# Fitting a minibinder to a DUF3253 protein

How does a small protein cover a patch of hydrophobic side chains while also satisfying the charges and backbone groups around it? Burying nonpolar surface is generally favorable, but a polar group that loses its water needs a new partner. That is the problem posed by this site on a DUF3253 domain-containing protein from Methylobacteriaceae, where a helix, several strands and their loops meet. All structures and changes in binding described here are predictions, not measurements.

The target sequence is: MTLTDSQRDALSALRAAGGEGAIDRHGGVVAAGERLPFLADTWLRLVTLGLVAGAGPLRIRLTAAGEVAVTPRGRKVDPRLLRTDNTPTPAHPGAE

The starting design, a helical minibinder of 64 residues, is: PDIDKEKLRKIGKELGVPEGFADVLIEKIANGDYEFYKAFAKTFPSHRRFAEIVLKAVLEKRNQ

Backbone model:
């Protein structure tokens, strides 16, 4: 199974917005107060792939498979571990 | 192969189907993507009636 860039981006945006969205009159998805910039065809393709499911007549949500698909290559890295020096401010921020 | 897509869109609007969903559904069924029809009807049971109307219309045209 290979996702297009639009499909992957739509899954990522839905997850970042909380994993559930409302379907507007045009077939777009609104999540976390923002309309996600993806076409209805993209969302419905994700539905046919089982990565998104209906959560009501005008709602969709990310499925467990969709959660796996949105993070297939990436290991979740704790943001605290991204700071190599573990200090609030490096002594030489531009010298590294 | 003259499917009256505007008539089907009007029916979808009256049944509460989002316009973009109706457009995609009509196009997919008209192009013979019946697996899309099945997935759509399973995922959105409240829109299943519209999906059946579209399928019936497409199949009736193919039988002419």
């Amino acid at each position: 199974m290979t996702l297009t860039d639009s499909q992957r981006d739509a899954l990522s945006a839905l997850r970042a917005a909380g994993g559930e969205g409302a379907i507007d009159r045009h077939g777009g998805v609104v999540a976390a107060g923002e309309r996600l910039p993806f076409l209805a065809d993209t969302w419905l393709r994700l539905v046919t792939l089982g990565l998104v499911a209906g959560a009501g007549p005008l709602r969709i949500r990310l499925t467990a498979a969709g959660e796996v698909a949105v993070t297939p290559r990436g290991r979740k890295v704790d943001p605290r571990l991204l700071r190599t020096d573990n200090t609030p401010t490096p002594a030489h921020p531009g010298a590294e | 192969p003259d499917i009256d897509k505007e008539k089907l869109r009007k029916i979808g609007k009256e049944l509460g189907v989002p316009e973009g969903f109706a457009d995609v559904l009509i196009e997919k069924i008209a192009n013979g993507d019946y697996e899309f029809y099945k997935a759509f009807a399973k995922t959105f049971p409240s829109h299943r009636r519209f999906a059946e109307i579209v399928l019936k219309a497409v199949l009736e045209k193919r039988n002419q």

At the outset, binder residues 18 to 21 lie against the target loop carrying Arg25 and His26 and the strands beside it. The binder's second and third helices cover the target helix around Leu44, while binder Phe44 and His47 reach toward target Ile60 and Pro57, respectively. Every edit is made in the binder, on the running best, and each new design is compared with that running best.

## The target helix and the Pro57–Leu58 loop

What happens if we change Val24 to Asn, Phe36 to Leu and His47 to Asn together? Val24, in the binder's second helix, rests on target Ala40, Asp41 and Leu44. Phe36, in the third, covers target Leu44 and Thr48, and His47, in the fourth, hydrogen-bonds to the backbone of target Pro57.

The modelled interaction gets much weaker, and the binder has no reliable placement. Poorer hydrophobic cover over target Leu44 is a plausible cause, though the edits cannot be separated. The starting design remains the running best.

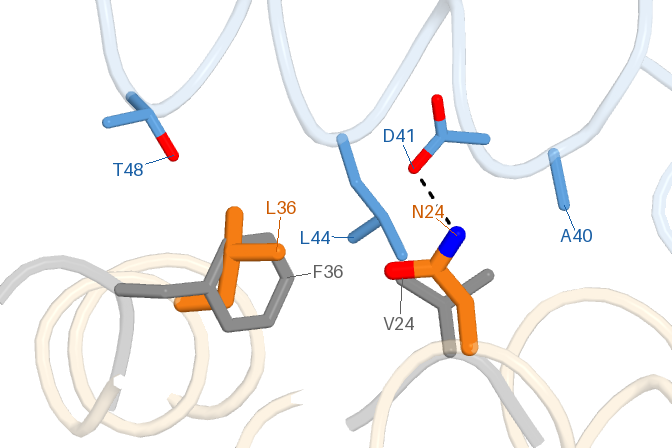
Val24 to Asn and Phe36 to Leu are shown beside target Ala40, Asp41, Leu44 and Thr48, with old side chains gray, new ones orange and target residues blue. In every panel, a dashed line is a polar contact in that particular model; only those that persist from model to model count as bonds in the text.

What about His47 to Leu alone, which replaces the hydrogen-bond partner of target Pro57 with a nonpolar side chain?

This edit is predicted to be highly advantageous. Leu47 settles against target Leu58, and the hydrogen bond disappears, as do the contacts of binder Thr43 with target Ala53 and binder Phe44 with target Val47. Pairing leucines probably pays better here than a polar bond that must compete with water. This design becomes the running best, and Leu47 is carried forward.

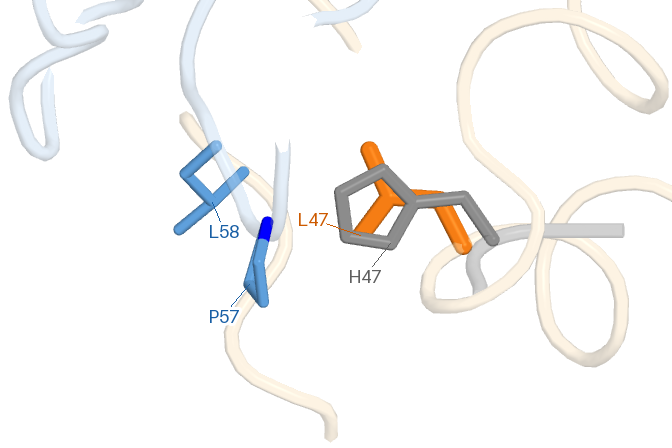
His47 to Leu is shown with target Pro57 and Leu58.

## Around the Arg25–His26 loop, and away from the interface

How does the binder respond to Glu19 to Arg, Lys28 to Gly and Asp33 to Ala? In the second helix, Glu19 pairs its backbone with that of target Arg25 and hydrogen-bonds to target His26, while Lys28 sits near the like charge of target Arg45. Asp33, in a loop, has no lasting target contact.

The combination is predicted to be severely damaging, with no dependable bound structure. Arginine brings positive charge toward target Arg25 and glycine tends to loosen a helix, so either could outweigh any relief from removing the lysine.

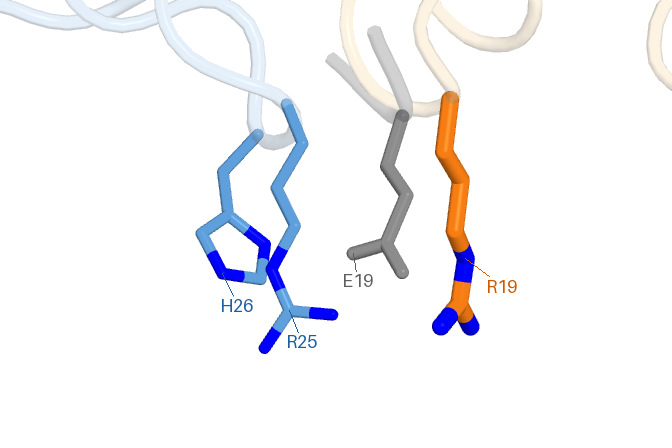
Glu19 to Arg is shown beside target Arg25 and His26.

What should we expect from Asp2 to Asn, which removes a charge near the binder's N terminus, at a position with no steady target partner?

It is predicted to be tolerated, leaving binding about the same. Asn2 also stays clear of the target. Binder Thr43 regains its contact with target Ala53 to no evident benefit, and the edit is not kept.

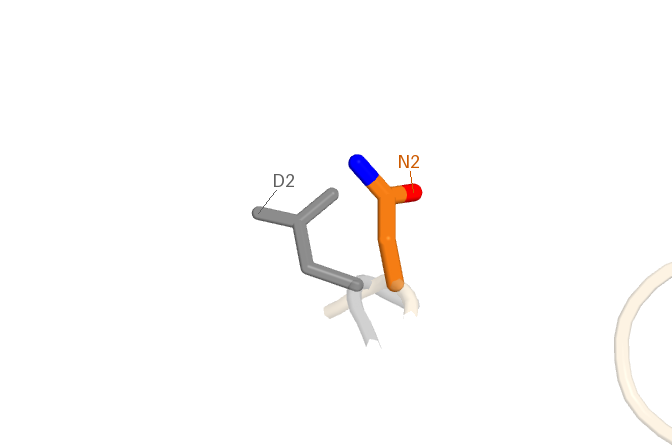
Asp2 to Asn is shown, with no target residue near enough to draw.

Suppose we combine Pro18 to Leu, Phe21 to Tyr and Lys28 to Gln: what follows? Pro18, in the loop before the second helix, nestles against target Ile23, Arg25 and Leu58. Phe21, within that helix, touches target Ile23, Gly27, Ala40 and Leu44, and Lys28 lies near target Arg45.

The modelled interaction becomes far weaker, and no trustworthy arrangement emerges. Leucine may disturb a turn that proline holds in shape, or the tyrosine hydroxyl may be unwelcome among nonpolar neighbors. No single edit can be blamed.

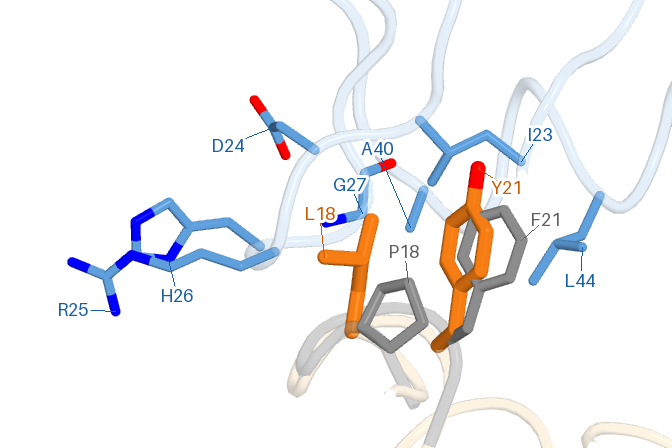
Phe21 to Tyr and Pro18 to Leu are laid onto the earlier design's pose, near target Ile23, Arg25, Gly27, Ala40 and Leu44.

## The surface around Ile23, and the binder's first helix

Binder Phe44, in the loop after the third helix, lies against target Ile23, Leu44 and Ile60. What does Phe44 to Leu do?

Although the side chain stays hydrophobic, the edit is predicted to be very damaging, and the binder's position becomes uncertain. Leucine probably lacks the reach and flat face with which the phenyl ring fits this surface.

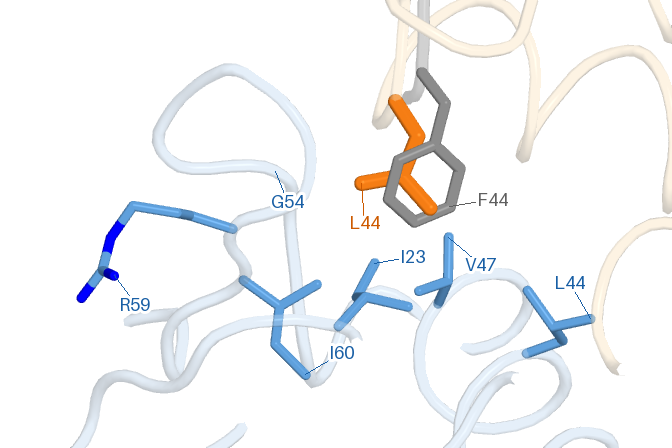
Phe44 to Leu is shown among target Ile23, Leu44, Val47, Gly54, Arg59 and Ile60.

And Leu15 to Glu, which puts a charge in the first helix, where the leucine makes no regular contact with the target?

The modelled interaction is essentially unchanged. Glu15 finds no target partner either, which likely explains why so large a chemical change is tolerated. The running best keeps Leu15.

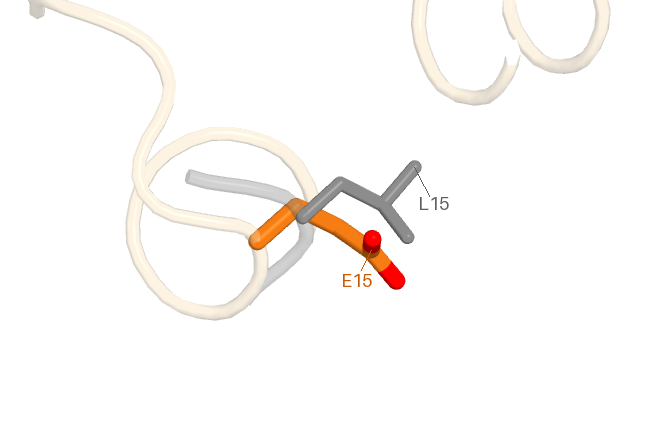
Leu15 to Glu is shown, with the target too distant to appear.

What comes of Pro18 to Arg by itself, at the spot where the proline meets target Ile23, Arg25 and Leu58?

Predicted binding falls sharply, and the design has no convincing docked position. A long, flexible cation seems a poor substitute for a compact ring beside nonpolar residues and another arginine. Losing proline's restraint on the backbone may add to the cost.

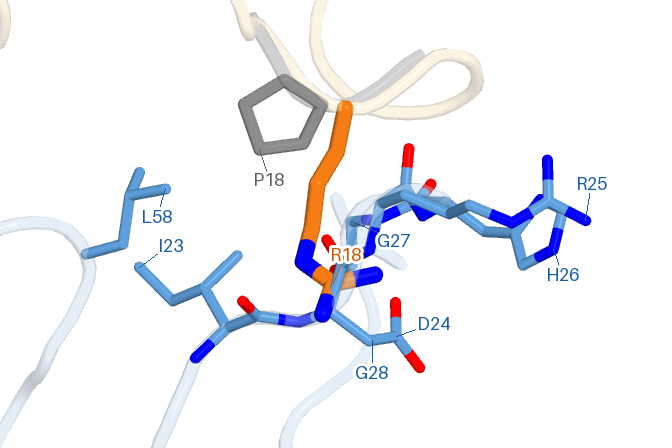
Pro18 to Arg is overlaid on the earlier design's pose, with target Ile23 through Gly28 and Leu58.

## Between the target's strands and helix

How do Phe21 to Leu, Phe36 to Tyr and Thr43 to Gly fare together? Phe21 spans target Ile23, Gly27, Ala40 and Leu44. From the third helix, Phe36 meets target Leu44 and Thr48, and Thr43 meets target Val47.

The modelled interaction gets much weaker. Leu21 no longer reaches target Ala40, Tyr36 hydrogen-bonds to target Asp41 but leaves target Thr48, and Gly43 only grazes target Val47 and Gly54. Binder Glu19 also loses its bond to target His26, and binder Phe40 comes off target Leu44. The new hydrogen bond apparently cannot repay these scattered losses.

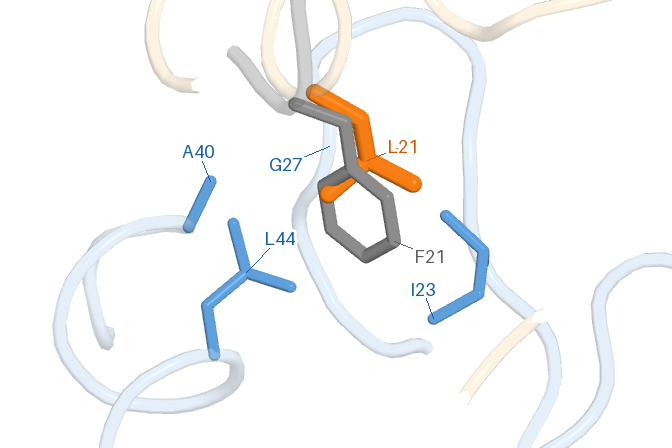
Phe21 to Leu is shown against target Ile23, Gly27, Ala40 and Leu44.

What if Phe36 to Tyr comes instead with Pro18 to Ala and Phe44 to Thr? Phe36 covers target Leu44 and Thr48, Pro18 touches target Ile23, Arg25 and Leu58, and Phe44 sits on target Ile23, Leu44 and Ile60.

This set is predicted to be deeply damaging and yields no credible complex. Since even leucine serves poorly at binder position 44, the small, polar threonine is a reasonable suspect, though the other edits may contribute.

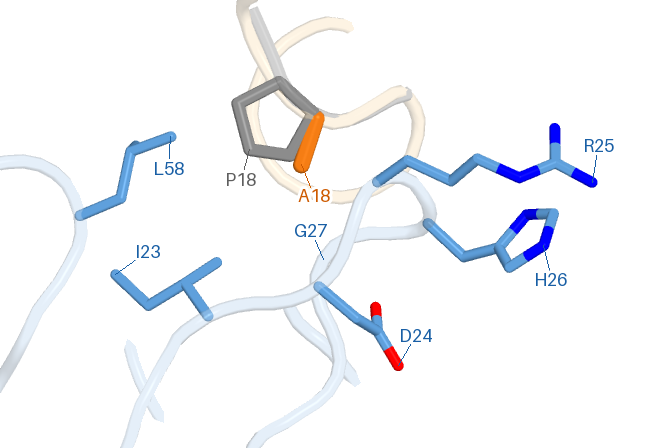
Pro18 to Ala is placed on the earlier design's pose, beside target Ile23 through Gly27 and Leu58.

Now take Phe21 to Ile alone: how does a branched side chain compare with the ring that touches target Ile23, Gly27, Ala40 and Leu44?

It gives a far weaker modelled interaction. Ile21 keeps the other neighbors but misses target Ala40, just as leucine does, and binder Phe36 loses target Thr48. The ring's length and shape appear to be needed to bridge fully from the target's strands to its helix.

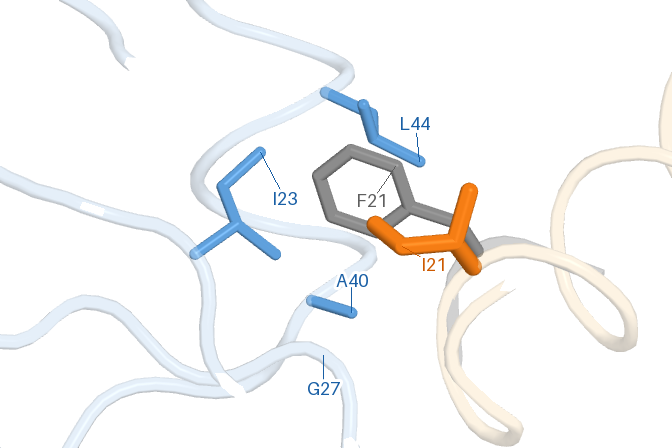
Phe21 to Ile is shown with target Ile23, Gly27, Ala40 and Leu44.

Where does Phe21 to Thr leave us, with a hydroxyl in the ring's place among target Ile23, Gly27, Ala40 and Leu44?

The edit is predicted to be heavily damaging, and the binder cannot be placed with any certainty. Threonine is shorter than isoleucine and more polar, so it probably leaves a gap while burying an unsatisfied hydroxyl.

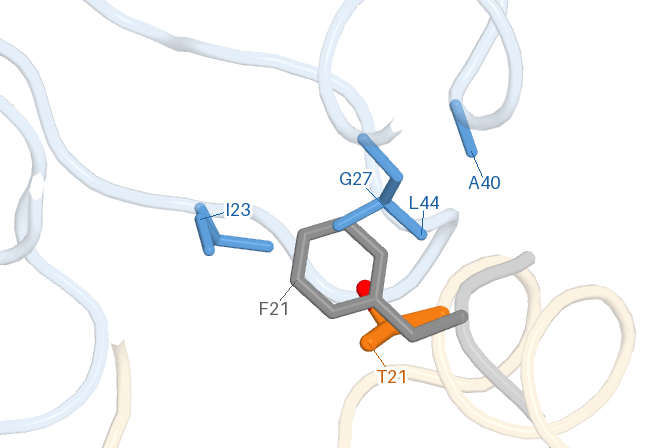
Phe21 to Thr is shown amid target Ile23, Gly27, Ala40 and Leu44.

What is the result when Pro1 to Met and Asp2 to Glu accompany Phe21 to Ile? Neither N-terminal residue holds on to the target, whereas Phe21 bridges its strands and helix.

The modelled interaction again gets much weaker. Met1 and Glu2 gain no partners, and Ile21 still falls short of target Ala40. Given its effect alone, the isoleucine is probably explanation enough.

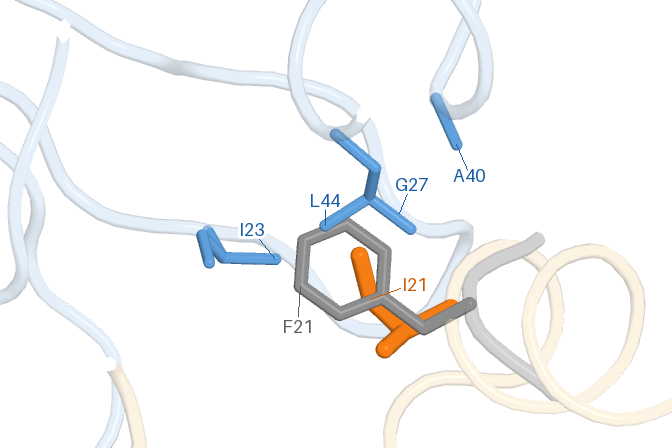
Phe21 to Ile is shown in this design beside target Ile23, Gly27, Ala40 and Leu44.

## The backbone pairing and the neighboring rings

What do Pro18 to Tyr, Glu19 to Gln and Phe36 to Ala produce? Pro18 lies against target Ile23, Arg25 and Leu58, Glu19 hydrogen-bonds with target Arg25 and His26, and Phe36 shields target Leu44 and Thr48.

Together they are predicted to be very damaging, and the binding geometry is left unresolved. Tyrosine may crowd the target loop while alanine uncovers the target helix, but we cannot apportion the loss.

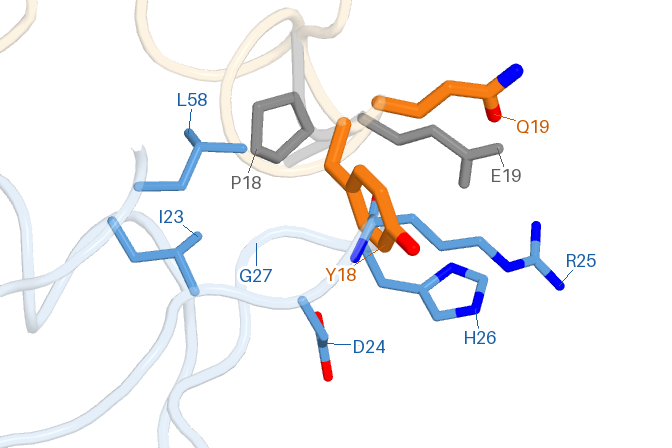
Pro18 to Tyr and Glu19 to Gln are superimposed on the earlier design's pose, with target Ile23 through Gly27 and Leu58.

Binder Gly20, early in the second helix, bonds backbone to backbone with target His26. Phe21 reaches from target Ile23 and Gly27 to target Ala40 and Leu44, and Phe40, in the third helix, also leans on that leucine. What happens with Gly20 to Asn, Phe21 to Ile and Phe40 to Trp?

A much weaker interaction is predicted, without a well-defined complex. Ile21 could account for that unaided, so we learn little about Asn20 or Trp40.

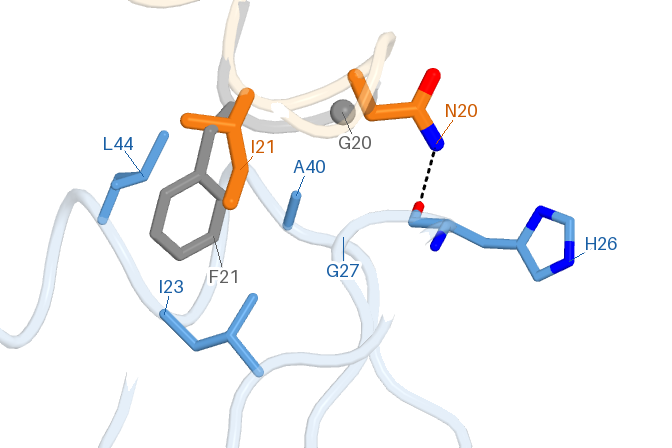
Phe21 to Ile and Gly20 to Asn are shown near target Ile23, His26, Gly27, Ala40 and Leu44.

How about Phe44 to Trp, which enlarges the ring lying on target Ile23, Leu44 and Ile60?

The edit is predicted to be strongly damaging. Trp44 keeps target Ile23 but exchanges target Leu44 and Ile60 for target Val47 and Gly54. Elsewhere, binder Gly20 switches its backbone bond from target His26 to target Arg25, and binder Glu19 loses its bond to that histidine. Binder Phe36 leaves target Leu44, while binder Phe40 picks up target Val47. The larger ring seems to push the whole binder out of register. Taken with the leucine result, this suggests a space sized for phenylalanine.

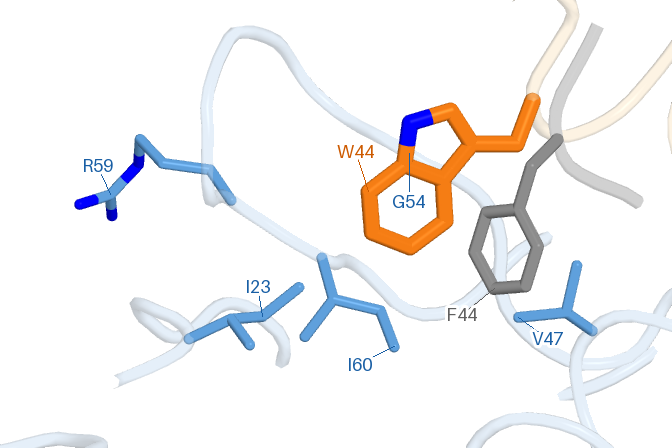
Phe44 to Trp is shown with the old binder laid onto the new pose, near target Ile23, Val47, Gly54, Arg59 and Ile60.

Which way do Glu19 to Lys, Gly20 to Trp and Lys28 to Gln move the prediction? Glu19 and Gly20 supply the hydrogen bonds to target Arg25 and His26, and Lys28 neighbors target Arg45.

The modelled interaction weakens greatly, and no clear binding mode remains. Tryptophan may obstruct the close approach that glycine allows, and Lys19, like arginine before it, may be repelled by target Arg25. Neither idea is tested in isolation.

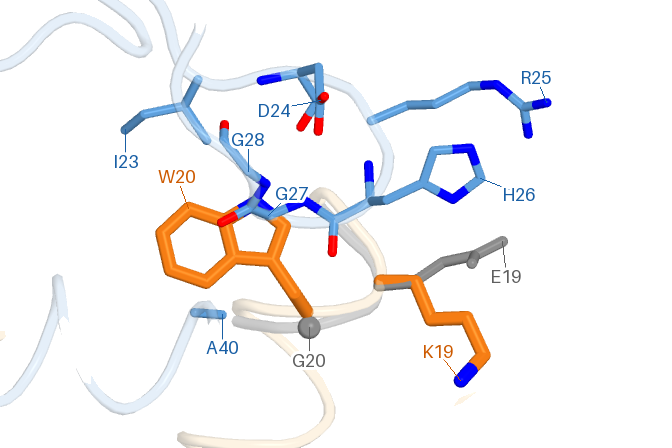
Gly20 to Trp and Glu19 to Lys are set on the earlier design's pose, beside target Ile23 through Gly28 and Ala40.

## The binder's third and fourth helices

What would you predict for Phe36 to Leu, Phe44 to Gln and Leu47 to Ala? Phe36 contacts target Leu44 and Thr48, Phe44 contacts target Ile23, Leu44 and Ile60, and Leu47 contacts target Leu58.

The trio is predicted to be severely damaging, and its contacts cannot be read reliably. Each edit removes nonpolar surface, so thinner packing is the likely cause. The running best still differs from the start only by Leu47.

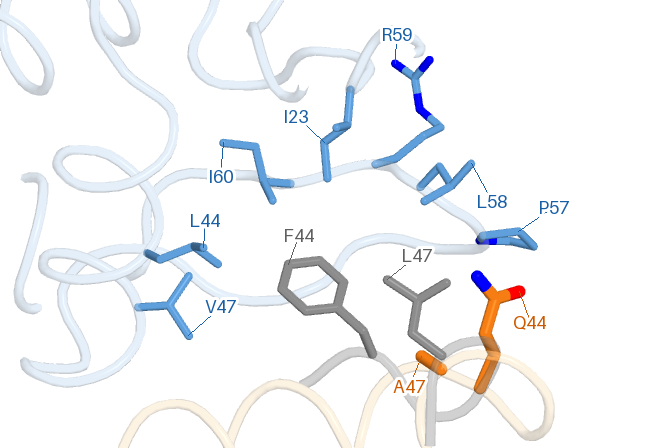
Phe44 to Gln and Leu47 to Ala are mapped onto the earlier design's pose, with target Ile23, Leu44, Val47 and Pro57 through Ile60.

And what of Asp2 to Asn, Lys5 to Tyr and Thr43 to Asn? Asp2 and the first-helix residue Lys5 have no persistent target contacts, while Thr43 rests on target Val47.

The modelled interaction gets much stronger, and this design becomes the running best with all three edits. Asn43 stays against target Val47 and adds a hydrogen bond to the backbone of target Gly54, while binder Phe44 regains target Val47. Asn2 and Tyr5 do not engage the target. Gaining a polar bond without giving up packing is the likeliest explanation, especially as Asn2 alone changes little. Still, Asn43 is never tested alone, and an indirect effect of Tyr5 remains possible.

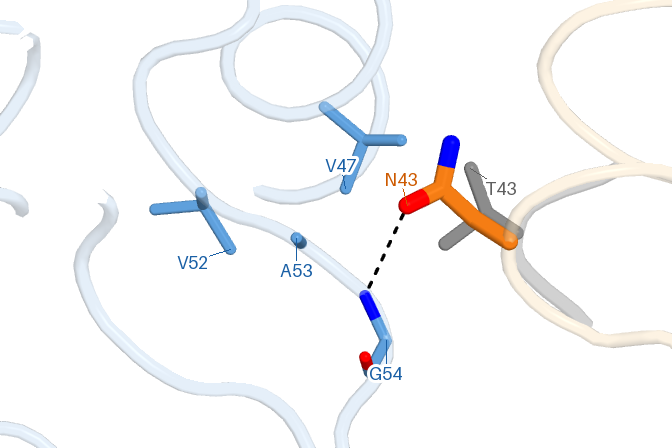
Thr43 to Asn is shown with target Val47, Val52, Ala53 and Gly54.

## The whole interface

The best design overall carries Asp2 to Asn, Lys5 to Tyr, Thr43 to Asn and His47 to Leu. Its interface is modelled with confidence, and its predicted interaction is far stronger than that of the starting design.

Its sequence is: PNIDYEKLRKIGKELGVPEGFADVLIEKIANGDYEFYKAFAKNFPSLRRFAEIVLKAVLEKRNQ

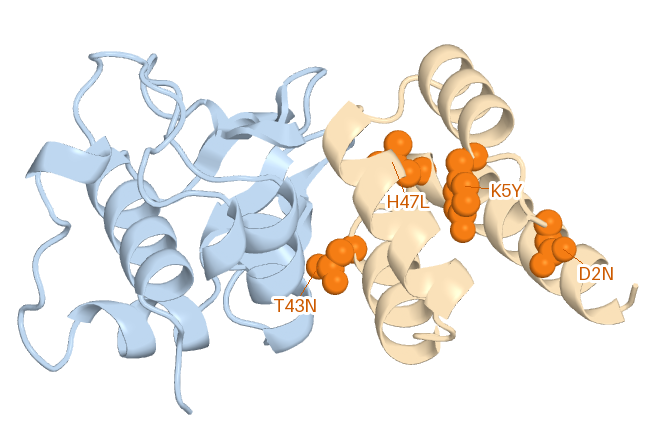
The final complex is shown with the target pale blue, the binder pale orange and the side chains that differ from the start as orange spheres.

So what does this target want from a binder? The predictions favor a closely fitted hydrophobic center over target Ile23 and Leu44, with phenylalanine at binder positions 21 and 44. Binder Val24, Phe36, Ala39 and Phe40 complete the cover over the target helix, though their individual worth is untested. At the target's Arg25–His26 loop, the favored designs keep the binder's compact Pro18 and its hydrogen-bonding Glu19 and Gly20, with the most direct evidence for the proline.

At the rim, the predictions favor a nonpolar leucine at binder position 47 against target Leu58 and, less certainly, an asparagine at position 43 that can reach the backbone of target Gly54. They are largely indifferent to the single edits tried at binder positions 2 and 15, away from the interface. They argue against smaller or polar side chains at position 21, either shrinking or enlarging Phe44, and arginine in place of Pro18. On the weaker evidence of combined edits, they also discourage positive charge at position 19 and bulk at position 20.